# A helical minibinder against a Lokiarchaeota zinc ribbon protein

A tyrosine, the first of an adjacent pair in a loop, lay at the centre of the site, within reach of both binder helices. It belonged to the target, a TFIIB-type zinc ribbon-containing protein from Candidatus Lokiarchaeota archaeon. All structures and binding changes described here were computational predictions, not experimental observations.

Target sequence: MSSEKYKKELLCPECGSIGAIYVLKVIKDKTILKQRCPDHGSRKYKLPLNVLKDLYPEIIDAIYRCYYCGDKINPNHIKQSDPWTLVKGDCEIHGKKLPYQKIWASVYSDLKDIEIHPKDEEENHKESLEMVNCPNCGTEFKKKPDQDYCEFCLKKVK

Starting minibinder, 78 residues: MVKLLKKIQRKIMKKVKMFFFEIRAFLFEKIEKKYGSFEIQFELREKVDNFLDKILFPLRKKIVKFFSKLIKYVKKNQ

Computed backbone of the complex, before any changes:
Amino acid sequence: MSSEKYKKELLCPECGSIGAIYVLKVIKDKTILKQRCPDHGSRKYKLPLNVLKDLYPEIIDAIYRCYYCGDKINPNHIKQSDPWTLVKGDCEIHGKKLPYQKIWASVYSDLKDIEIHPKDEEENHKESLEMVNCPNCGTEFKKKPDQDYCEFCLKKVK
Amino acid sequence: MVKLLKKIQRKIMKKVKMFFFEIRAFLFEKIEKKYGSFEIQFELREKVDNFLDKILFPLRKKIVKFFSKLIKYVKKNQ
Repeated sequence: MSSEKYKKELLCPECGSIGAIYVLKVIKDKTILKQRCPDHGSRKYKLPLNVLKDLYPEIIDAIYRCYYCGDKINPNHIKQSDPWTLVKGDCEIHGKKLPYQKIWASVYSDLKDIEIHPKDEEENHKESLEMVNCPNCGTEFKKKPDQDYCEFCLKKVK
Repeated sequence: MVKLLKKIQRKIMKKVKMFFFEIRAFLFEKIEKKYGSFEIQFELREKVDNFLDKILFPLRKKIVKFFSKLIKYVKKNQ
């Protein structure tokens, strides 16, 4: 069973950015996810439960993001409220004001076994970011690796 | 100059995003303190987001359109 077609569900349909997953709920054979694009709003989608494990690296990458801006975070406040694990971290820009994210406790337990490499170090090395030209408006800007939109015209660049 | 206009647009967009963040964070904190029910907290957070998004996103589009028109005018008169 191919999980490749479901990887696109984690991307904002308007800009392709990866935003914070703030709800992950399991109902029978389905997973319901709510995810926030900082520029285009919240959306809800479903994944079959049998492909969820194949997407765990992508899912935990999206859980460990700032609700307000999508920047990477590390969780530092974890609280159990059955059937949920409530997760919260700090954002370099937005500080300690992030809301809790609620993740189905059994799924979060599985996700914790997956070590996440510190992307903050890679993103710090990438602060000299590639300069690209927007094909729509021609504006040159510094593009983040996971940013597929122009910050000036708000349109997708790919 | 076009580069100056783009810098101003970027600064305005950052200020708008930060202003809405401050409002959103304040309301989320009040909800968290006032309601013990986790389910009620998440429901109210979504209502706050829906309301603020309905104001923020059109405002950003207007700013983008305004600067797009201004930049086109400046380029035409150079």

Each trial mutated the working design, the best binder up to that point. Mutations were carried forward only where stated.

## The central tyrosines and neighbouring basic residues

Trial 1, R45K, changed a helix 2 arginine that rested on target Pro99 and hydrogen-bonded to the backbone of Tyr100. It ranked worse than the starting design. Lysine found no lasting partner, and binder Phe28 lost target Tyr67 and Tyr68, suggesting that arginine's guanidinium group had also steadied nearby packing.

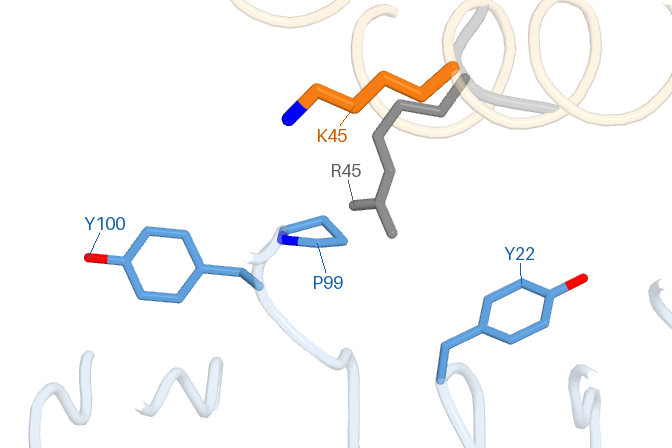
R45K near target Tyr22, Pro99 and Tyr100, with the old side chain gray, the new one orange and target residues blue. Each close-up shows one of several predicted models, with close polar atoms joined by dashes; the text counts only contacts that most of the models share.

In trial 2, F28E replaced the helix 1 ring lying against target Tyr67, Tyr68 and Pro99. The variant scored below the working design. Glutamate held none of these contacts and binder Arg45 lost its hydrogen bond, although binder Phe38 reached target Tyr100. A carboxylate probably suited this largely nonpolar patch poorly.

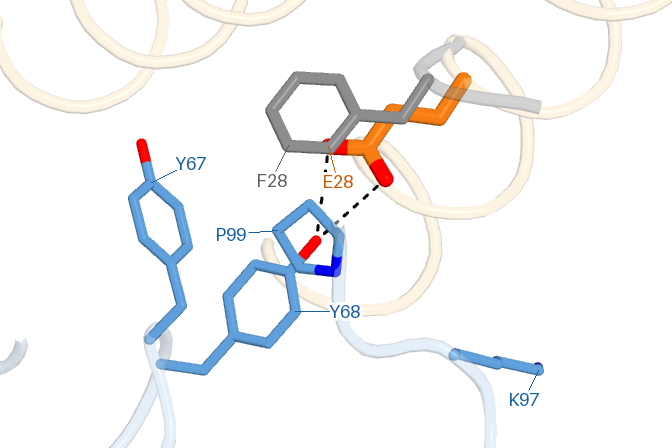
F28E with target Tyr67, Tyr68, Lys97 and Pro99.

Trial 3, D53K, reversed the charge of a helix 2 aspartate salt-bridged to target Arg36. It ranked far worse. The binder could no longer be placed reliably, so repulsion between the lysine and Arg36 remained only a plausible explanation.

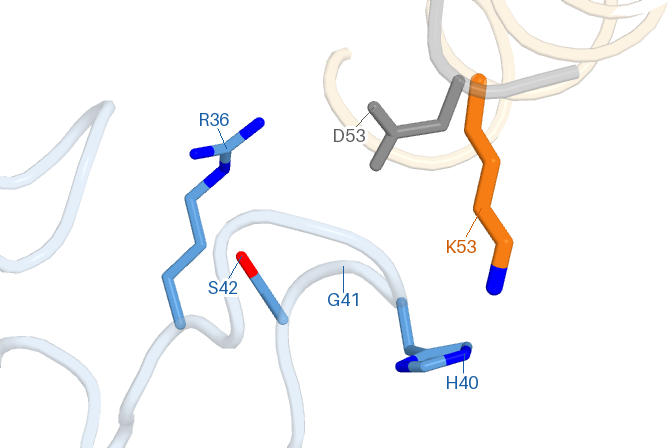
D53K with target Arg36, His40, Gly41 and Ser42.

Trial 4, E46D, shortened a helix 2 glutamate that leaned on target Lys34 and formed a salt bridge with it. This ranked better and became the working design. Aspartate kept the bridge and hydrogen-bonded to target Tyr22, while binder Glu32 and Phe42 gained target Tyr100, and binder Phe38 gained Ser81. The shorter side chain may have let the helices settle more comfortably.

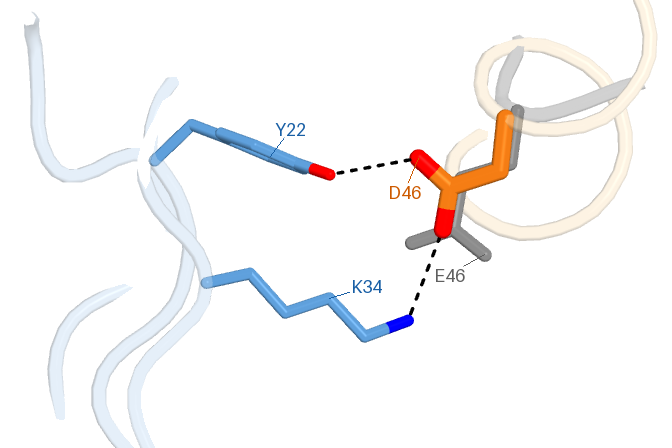
E46D beside target Tyr22 and Lys34.

Trial 5 combined R24E+F42M+D49I. On helix 1, Arg24 had touched target Tyr68, close to the like charge of Arg36. On helix 2, Phe42 had nestled among target Tyr22, Val23, Tyr100, Gln101 and Lys102, while Asp49 had met Arg36 and hydrogen-bonded to Tyr67. The combination scored far below the working design. No trustworthy bound arrangement emerged, and the loss could not be assigned to any one mutation.

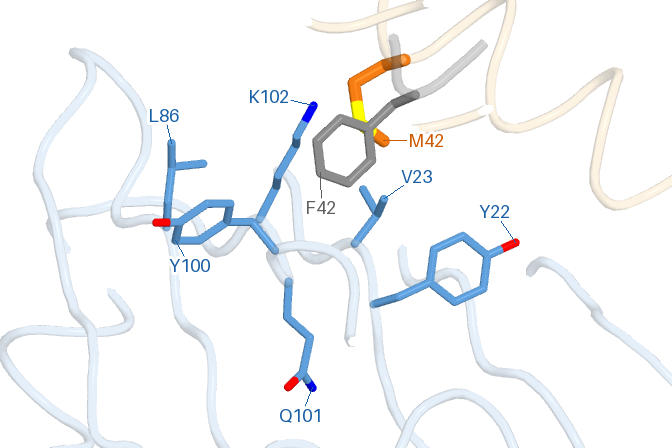
F42M among target Tyr22, Val23, Leu86, Tyr100, Gln101 and Lys102.

## From the target's Thr139 to its central patch

Trial 6, K6R, altered a lysine early in helix 1 that touched and hydrogen-bonded to target Thr139. The ranking was essentially unchanged. Arginine kept those contacts and reached target Phe152, while binder Glu32 lost Tyr100. Either long, basic side chain seemed adequate here.

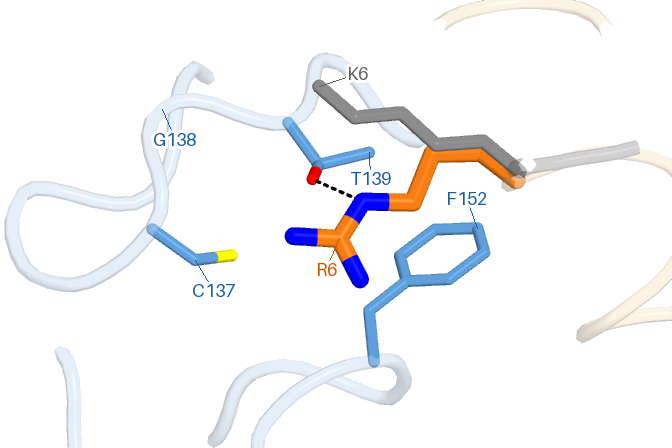
K6R with target Cys137, Gly138, Thr139 and Phe152.

Trial 7, F28L, put leucine in place of the ring spanning target Tyr67, Tyr68 and Pro99. It ranked far worse. Leucine retained only Pro99; binder Glu32 also lost target Lys88 and Tyr100, and binder Asp49 lost Arg36. Hydrophobicity alone apparently could not replace the flat ring's reach, though the contacts did not explain why the drop exceeded that with glutamate.

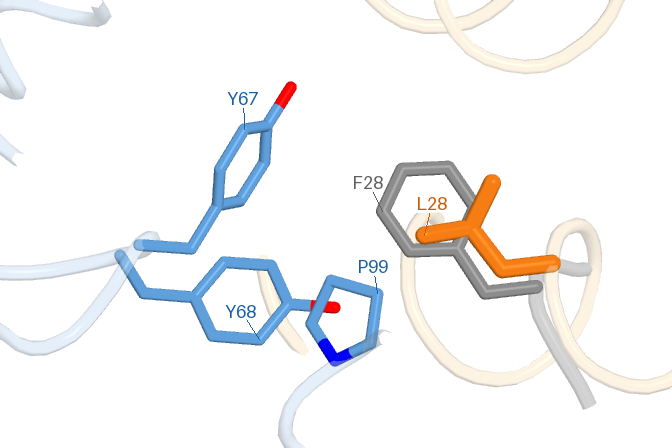
F28L against target Tyr67, Tyr68 and Pro99.

In trial 8, R24K exchanged the arginine lying on target Tyr68 near Arg36. The result was about level with the working design. Lysine preserved both the packing and the proximity of like charges, which probably explained the tie, although binder Asp49 gained a salt bridge to Arg36.

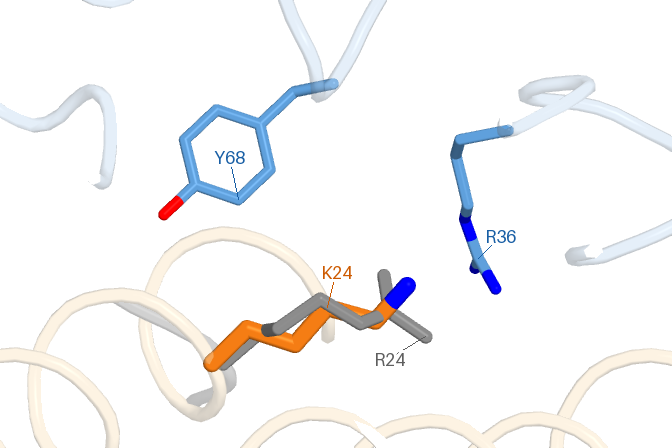
R24K beside target Arg36 and Tyr68.

Trial 9, D46S, removed the carboxylate that bonded to target Tyr22 and Lys34. It ranked about the same. Serine made no persistent contact, binder Phe38 lost target Ser81, and binder Asp49 lost Arg36. This suggested that E46D had helped more through its smaller size than through its polar bonds.

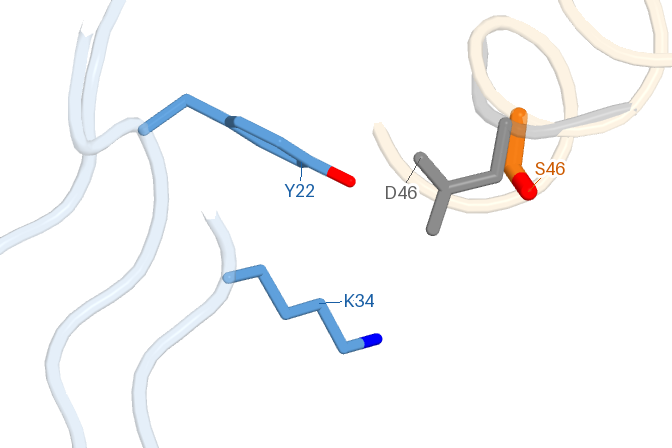
D46S with target Tyr22 and Lys34.

## The two ends of the site: target Trp84 and Phe152

Trial 10, F38V, trimmed a ring near the start of helix 2 that contacted target Ser81 and Leu86. The variant scored above the working design and replaced it. Valine kept Leu86 and met Trp84 instead of Ser81. A compact nonpolar group probably fitted this strand surface more easily.

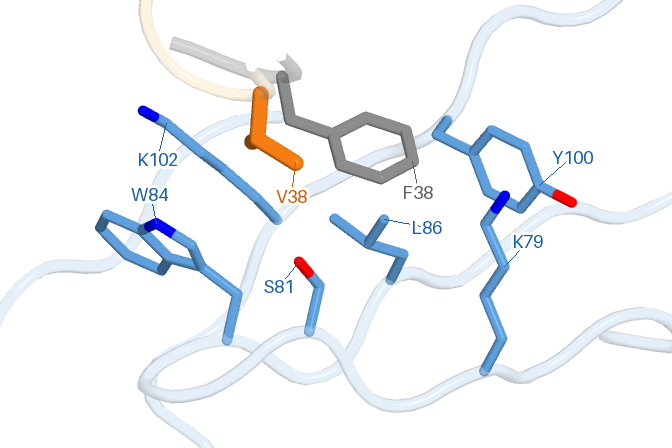
F38V near target Ser81, Trp84, Leu86, Tyr100 and Lys102.

Trial 11 applied K6R to this new background, where the lysine still hydrogen-bonded to target Thr139. The ranking hardly moved. Arginine again kept Thr139 and added Phe152, a contact that seemed to be worth little by itself.

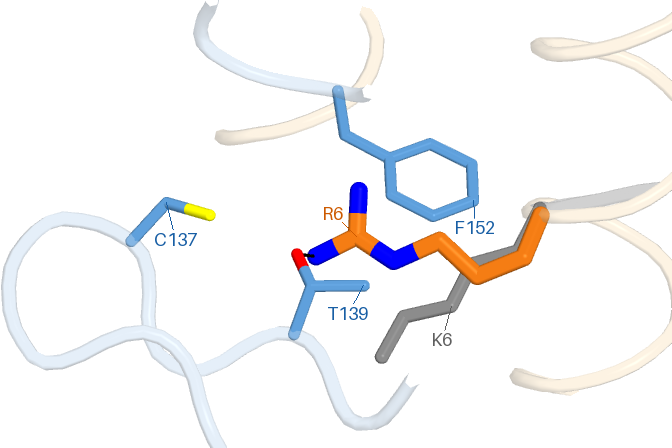
K6R beside target Cys137, Thr139 and Phe152.

In trial 12, E32F replaced a helix 1 glutamate that paired with target Lys88 and lay against Tyr100. It ranked worse. Phenylalanine took up no stable contact, binder Phe28 lost target Tyr67, and binder Val38 lost Trp84. Binder Lys33 came near the like-charged Lys88, so the acid may have balanced local charge. New packing of binder Glu39 and Asp46 against target Trp84 and Tyr22, respectively, did not compensate.

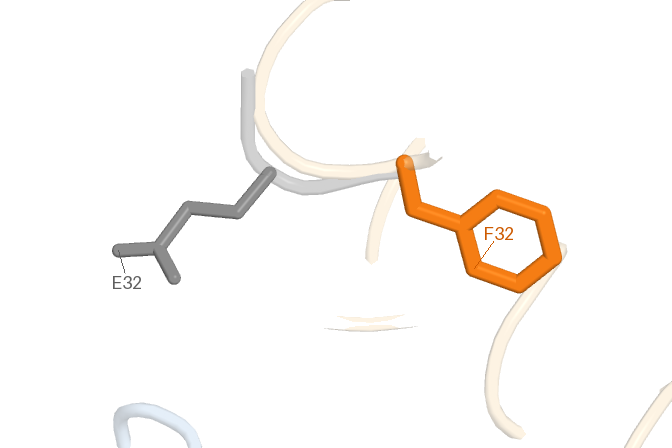
E32F, with the old binder laid onto the new pose and no target residue near enough to draw.

Trial 13 joined K6R+E39D+S68I. Binder Lys6 had hydrogen-bonded to target Thr139; on helix 2, Glu39 had done so to target Trp84, while Ser68 had no regular partner. The set scored on a par with the working design. Arg6 added target Phe152, the new aspartate kept Trp84 and bridged to Lys102, and Ile68 stayed unengaged. The additions were perhaps too peripheral to matter.

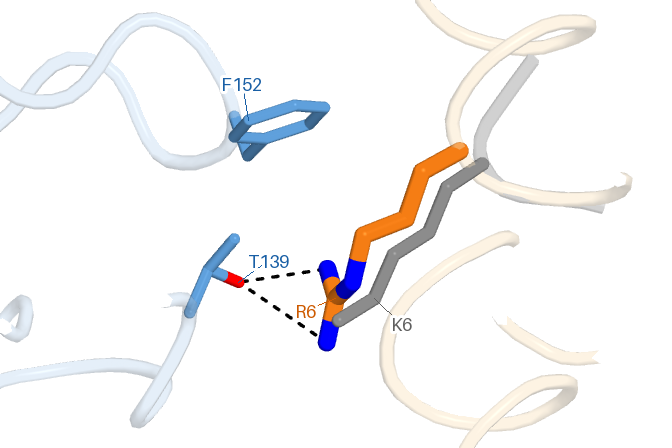
K6R with target Thr139 and Phe152.

Trial 14 was R24F+F28L+V64F. Binder Arg24 had touched target Tyr68, Phe28 had covered both central tyrosines and Pro99, and Val64 on helix 2 had met target Phe152, Cys153 and Leu154. The variant ranked far worse. Phe24 reached Tyr68 and Pro99, but Leu28 held only Pro99, and Phe64 lost Leu154. Polar bonds from binder Lys6, Gln9 and Glu32 also disappeared. Given trial 7, F28L was a likely contributor; the other mutations' effects were unresolved.

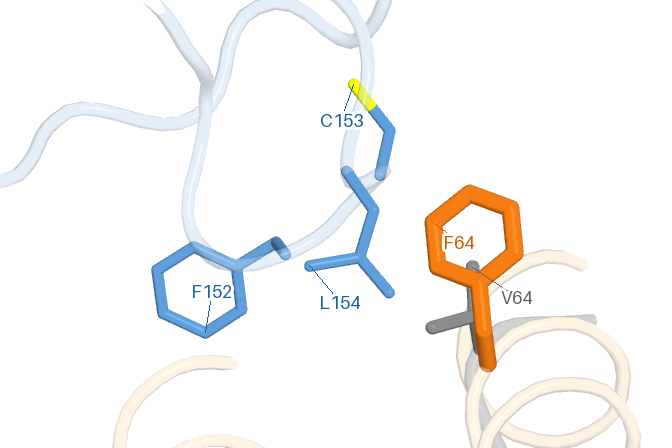
V64F against target Phe152, Cys153 and Leu154.

Trial 15 tested S68I alone, at a serine with no consistent target contact. It scored about even with the working design. Isoleucine reached target Cys137 while binder Lys6 lost its hydrogen bond to Thr139, changes that may have offset each other.

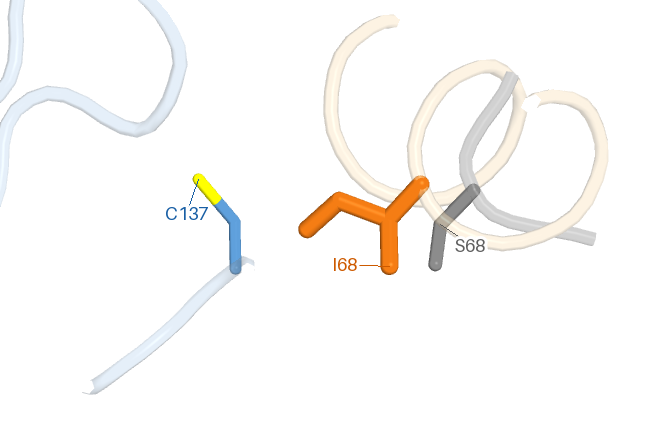
S68I beside target Cys137.

Trial 16 brought together K6R+L56Q+S68I. Binder Lys6 had bonded to target Thr139, whereas Leu56 and Ser68 on helix 2 had no lasting partners. The combination ranked better, and all three mutations were carried forward. Arg6 added target Phe152, Ile68 grazed Cys153, and Gln56 stayed off the interface. Binder Phe57 gained target Pro38, and the hydrogen bond from binder Arg60 moved from the backbone of target Asp39 to that of Pro38. Binder Lys17 lost its bridge to Asp39, and binder Asp46 its bond to Tyr22.

Because K6R and S68I had each been neutral, L56Q might have helped by adjusting how helix 2 sat. It was never tested alone, however, so the gain belonged to the combination.

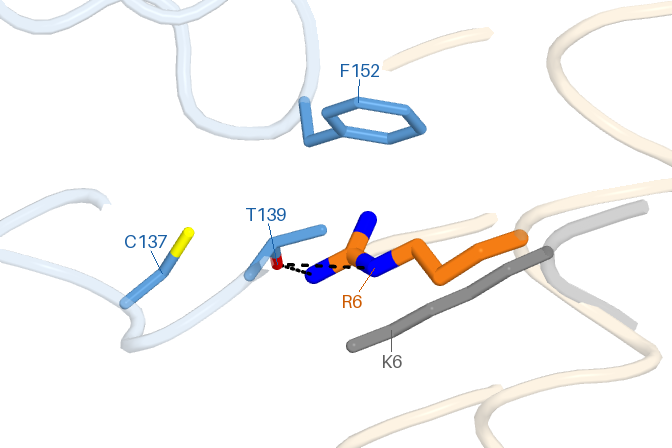
K6R near target Cys137, Thr139 and Phe152.

## The polar rim and the Pro99 patch

Trial 17, E39G, removed a side chain that hydrogen-bonded to target Trp84 and now also paired with Lys102. The ranking stayed about the same. Glycine made neither interaction, suggesting that these bonds offered little advantage over contact with water.

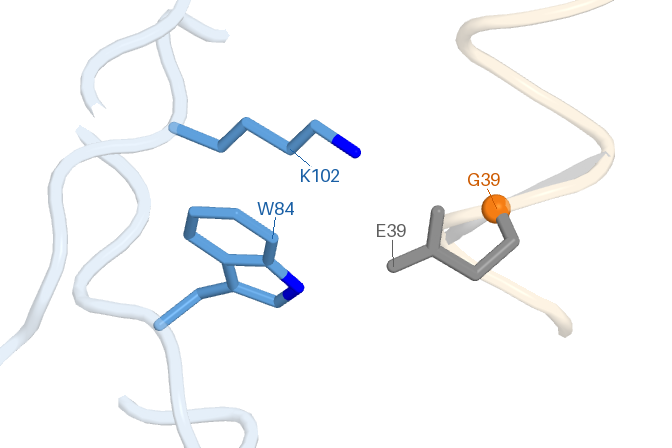
E39G with target Trp84 and Lys102.

Trial 18 introduced R6K+M18D+R60L. On helix 1, Arg6 had engaged target Thr139 and Phe152, and Met18 had brushed Ile93; on helix 2, Arg60 had bonded to target Pro38 and Asp39. The variant roughly tied with the working design. Lys6 kept the packing without the hydrogen bond, while Asp18 and Leu60 had no firm partners. Gains elsewhere may have compensated: binder Met13 met target Leu154, and binder Lys17 and Glu22 bridged to target Asp39 and Lys97, respectively.

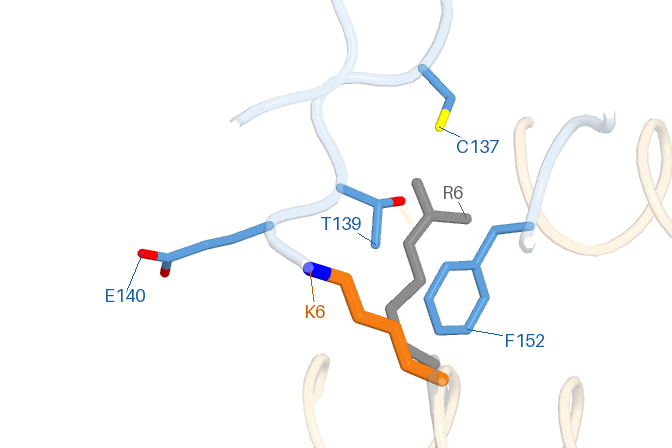
R6K with target Cys137, Thr139, Glu140 and Phe152.

Trial 19 combined R10Y+F28W+R45W. Binder Arg10 had skimmed target Glu140, Glu151 and Phe152; binder Phe28 had covered the central tyrosines and Pro99; and binder Arg45 had held Pro99 and the Tyr100 backbone. The result scored far below the working design. Tyr10 only grazed Phe152, Trp28 kept just Pro99, and Trp45 scarcely reached that proline. Binder Glu32, Val38 and Phe42 also lost contacts. Two bulky indoles may have crowded the patch, but no mutation was isolated.

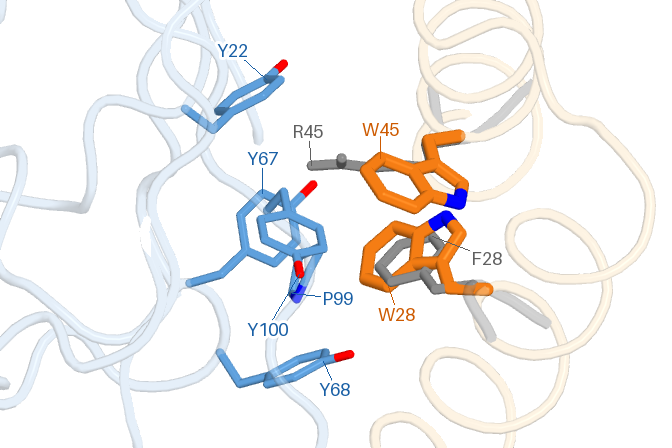
F28W+R45W among target Tyr22, Tyr67, Tyr68, Pro99 and Tyr100.

## The interface as a whole

The best design came from trial 16 and carried K6R+F38V+E46D+L56Q+S68I. It ranked far better than the start, and its interface was predicted with confidence.

Final sequence: MVKLLRKIQRKIMKKVKMFFFEIRAFLFEKIEKKYGSVEIQFELRDKVDNFLDKIQFPLRKKIVKFFIKLIKYVKKNQ

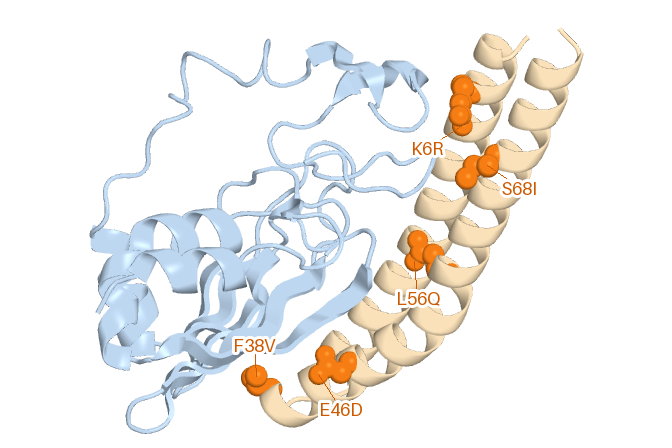
The final complex, with the target pale blue, the binder pale orange and side chains that differ from the start as orange spheres.

The predictions favored phenylalanine at binder position 28, spanning target Tyr67, Tyr68 and Pro99, supported by arginine at 45 reaching the Tyr100 backbone. They also favored acids at binder positions 53 and 32, opposite target Arg36 and Lys88. Smaller side chains suited two places: valine at 38, against target Trp84 and Leu86, and aspartate or serine at 46. Binder Phe21, Phe42, Asp49, Phe57 and Val64 stayed in the interface, but none was mutated alone, so their requirements remained uncertain.

Lysine and arginine served about equally at binder positions 6 and 24, and the side chain at 39 appeared dispensable. For predicted binding, the changes to avoid were replacing the phenyl ring at 28, even with nonpolar leucine, putting lysine at 45 or 53, and trading the acid at 32 for an aromatic ring.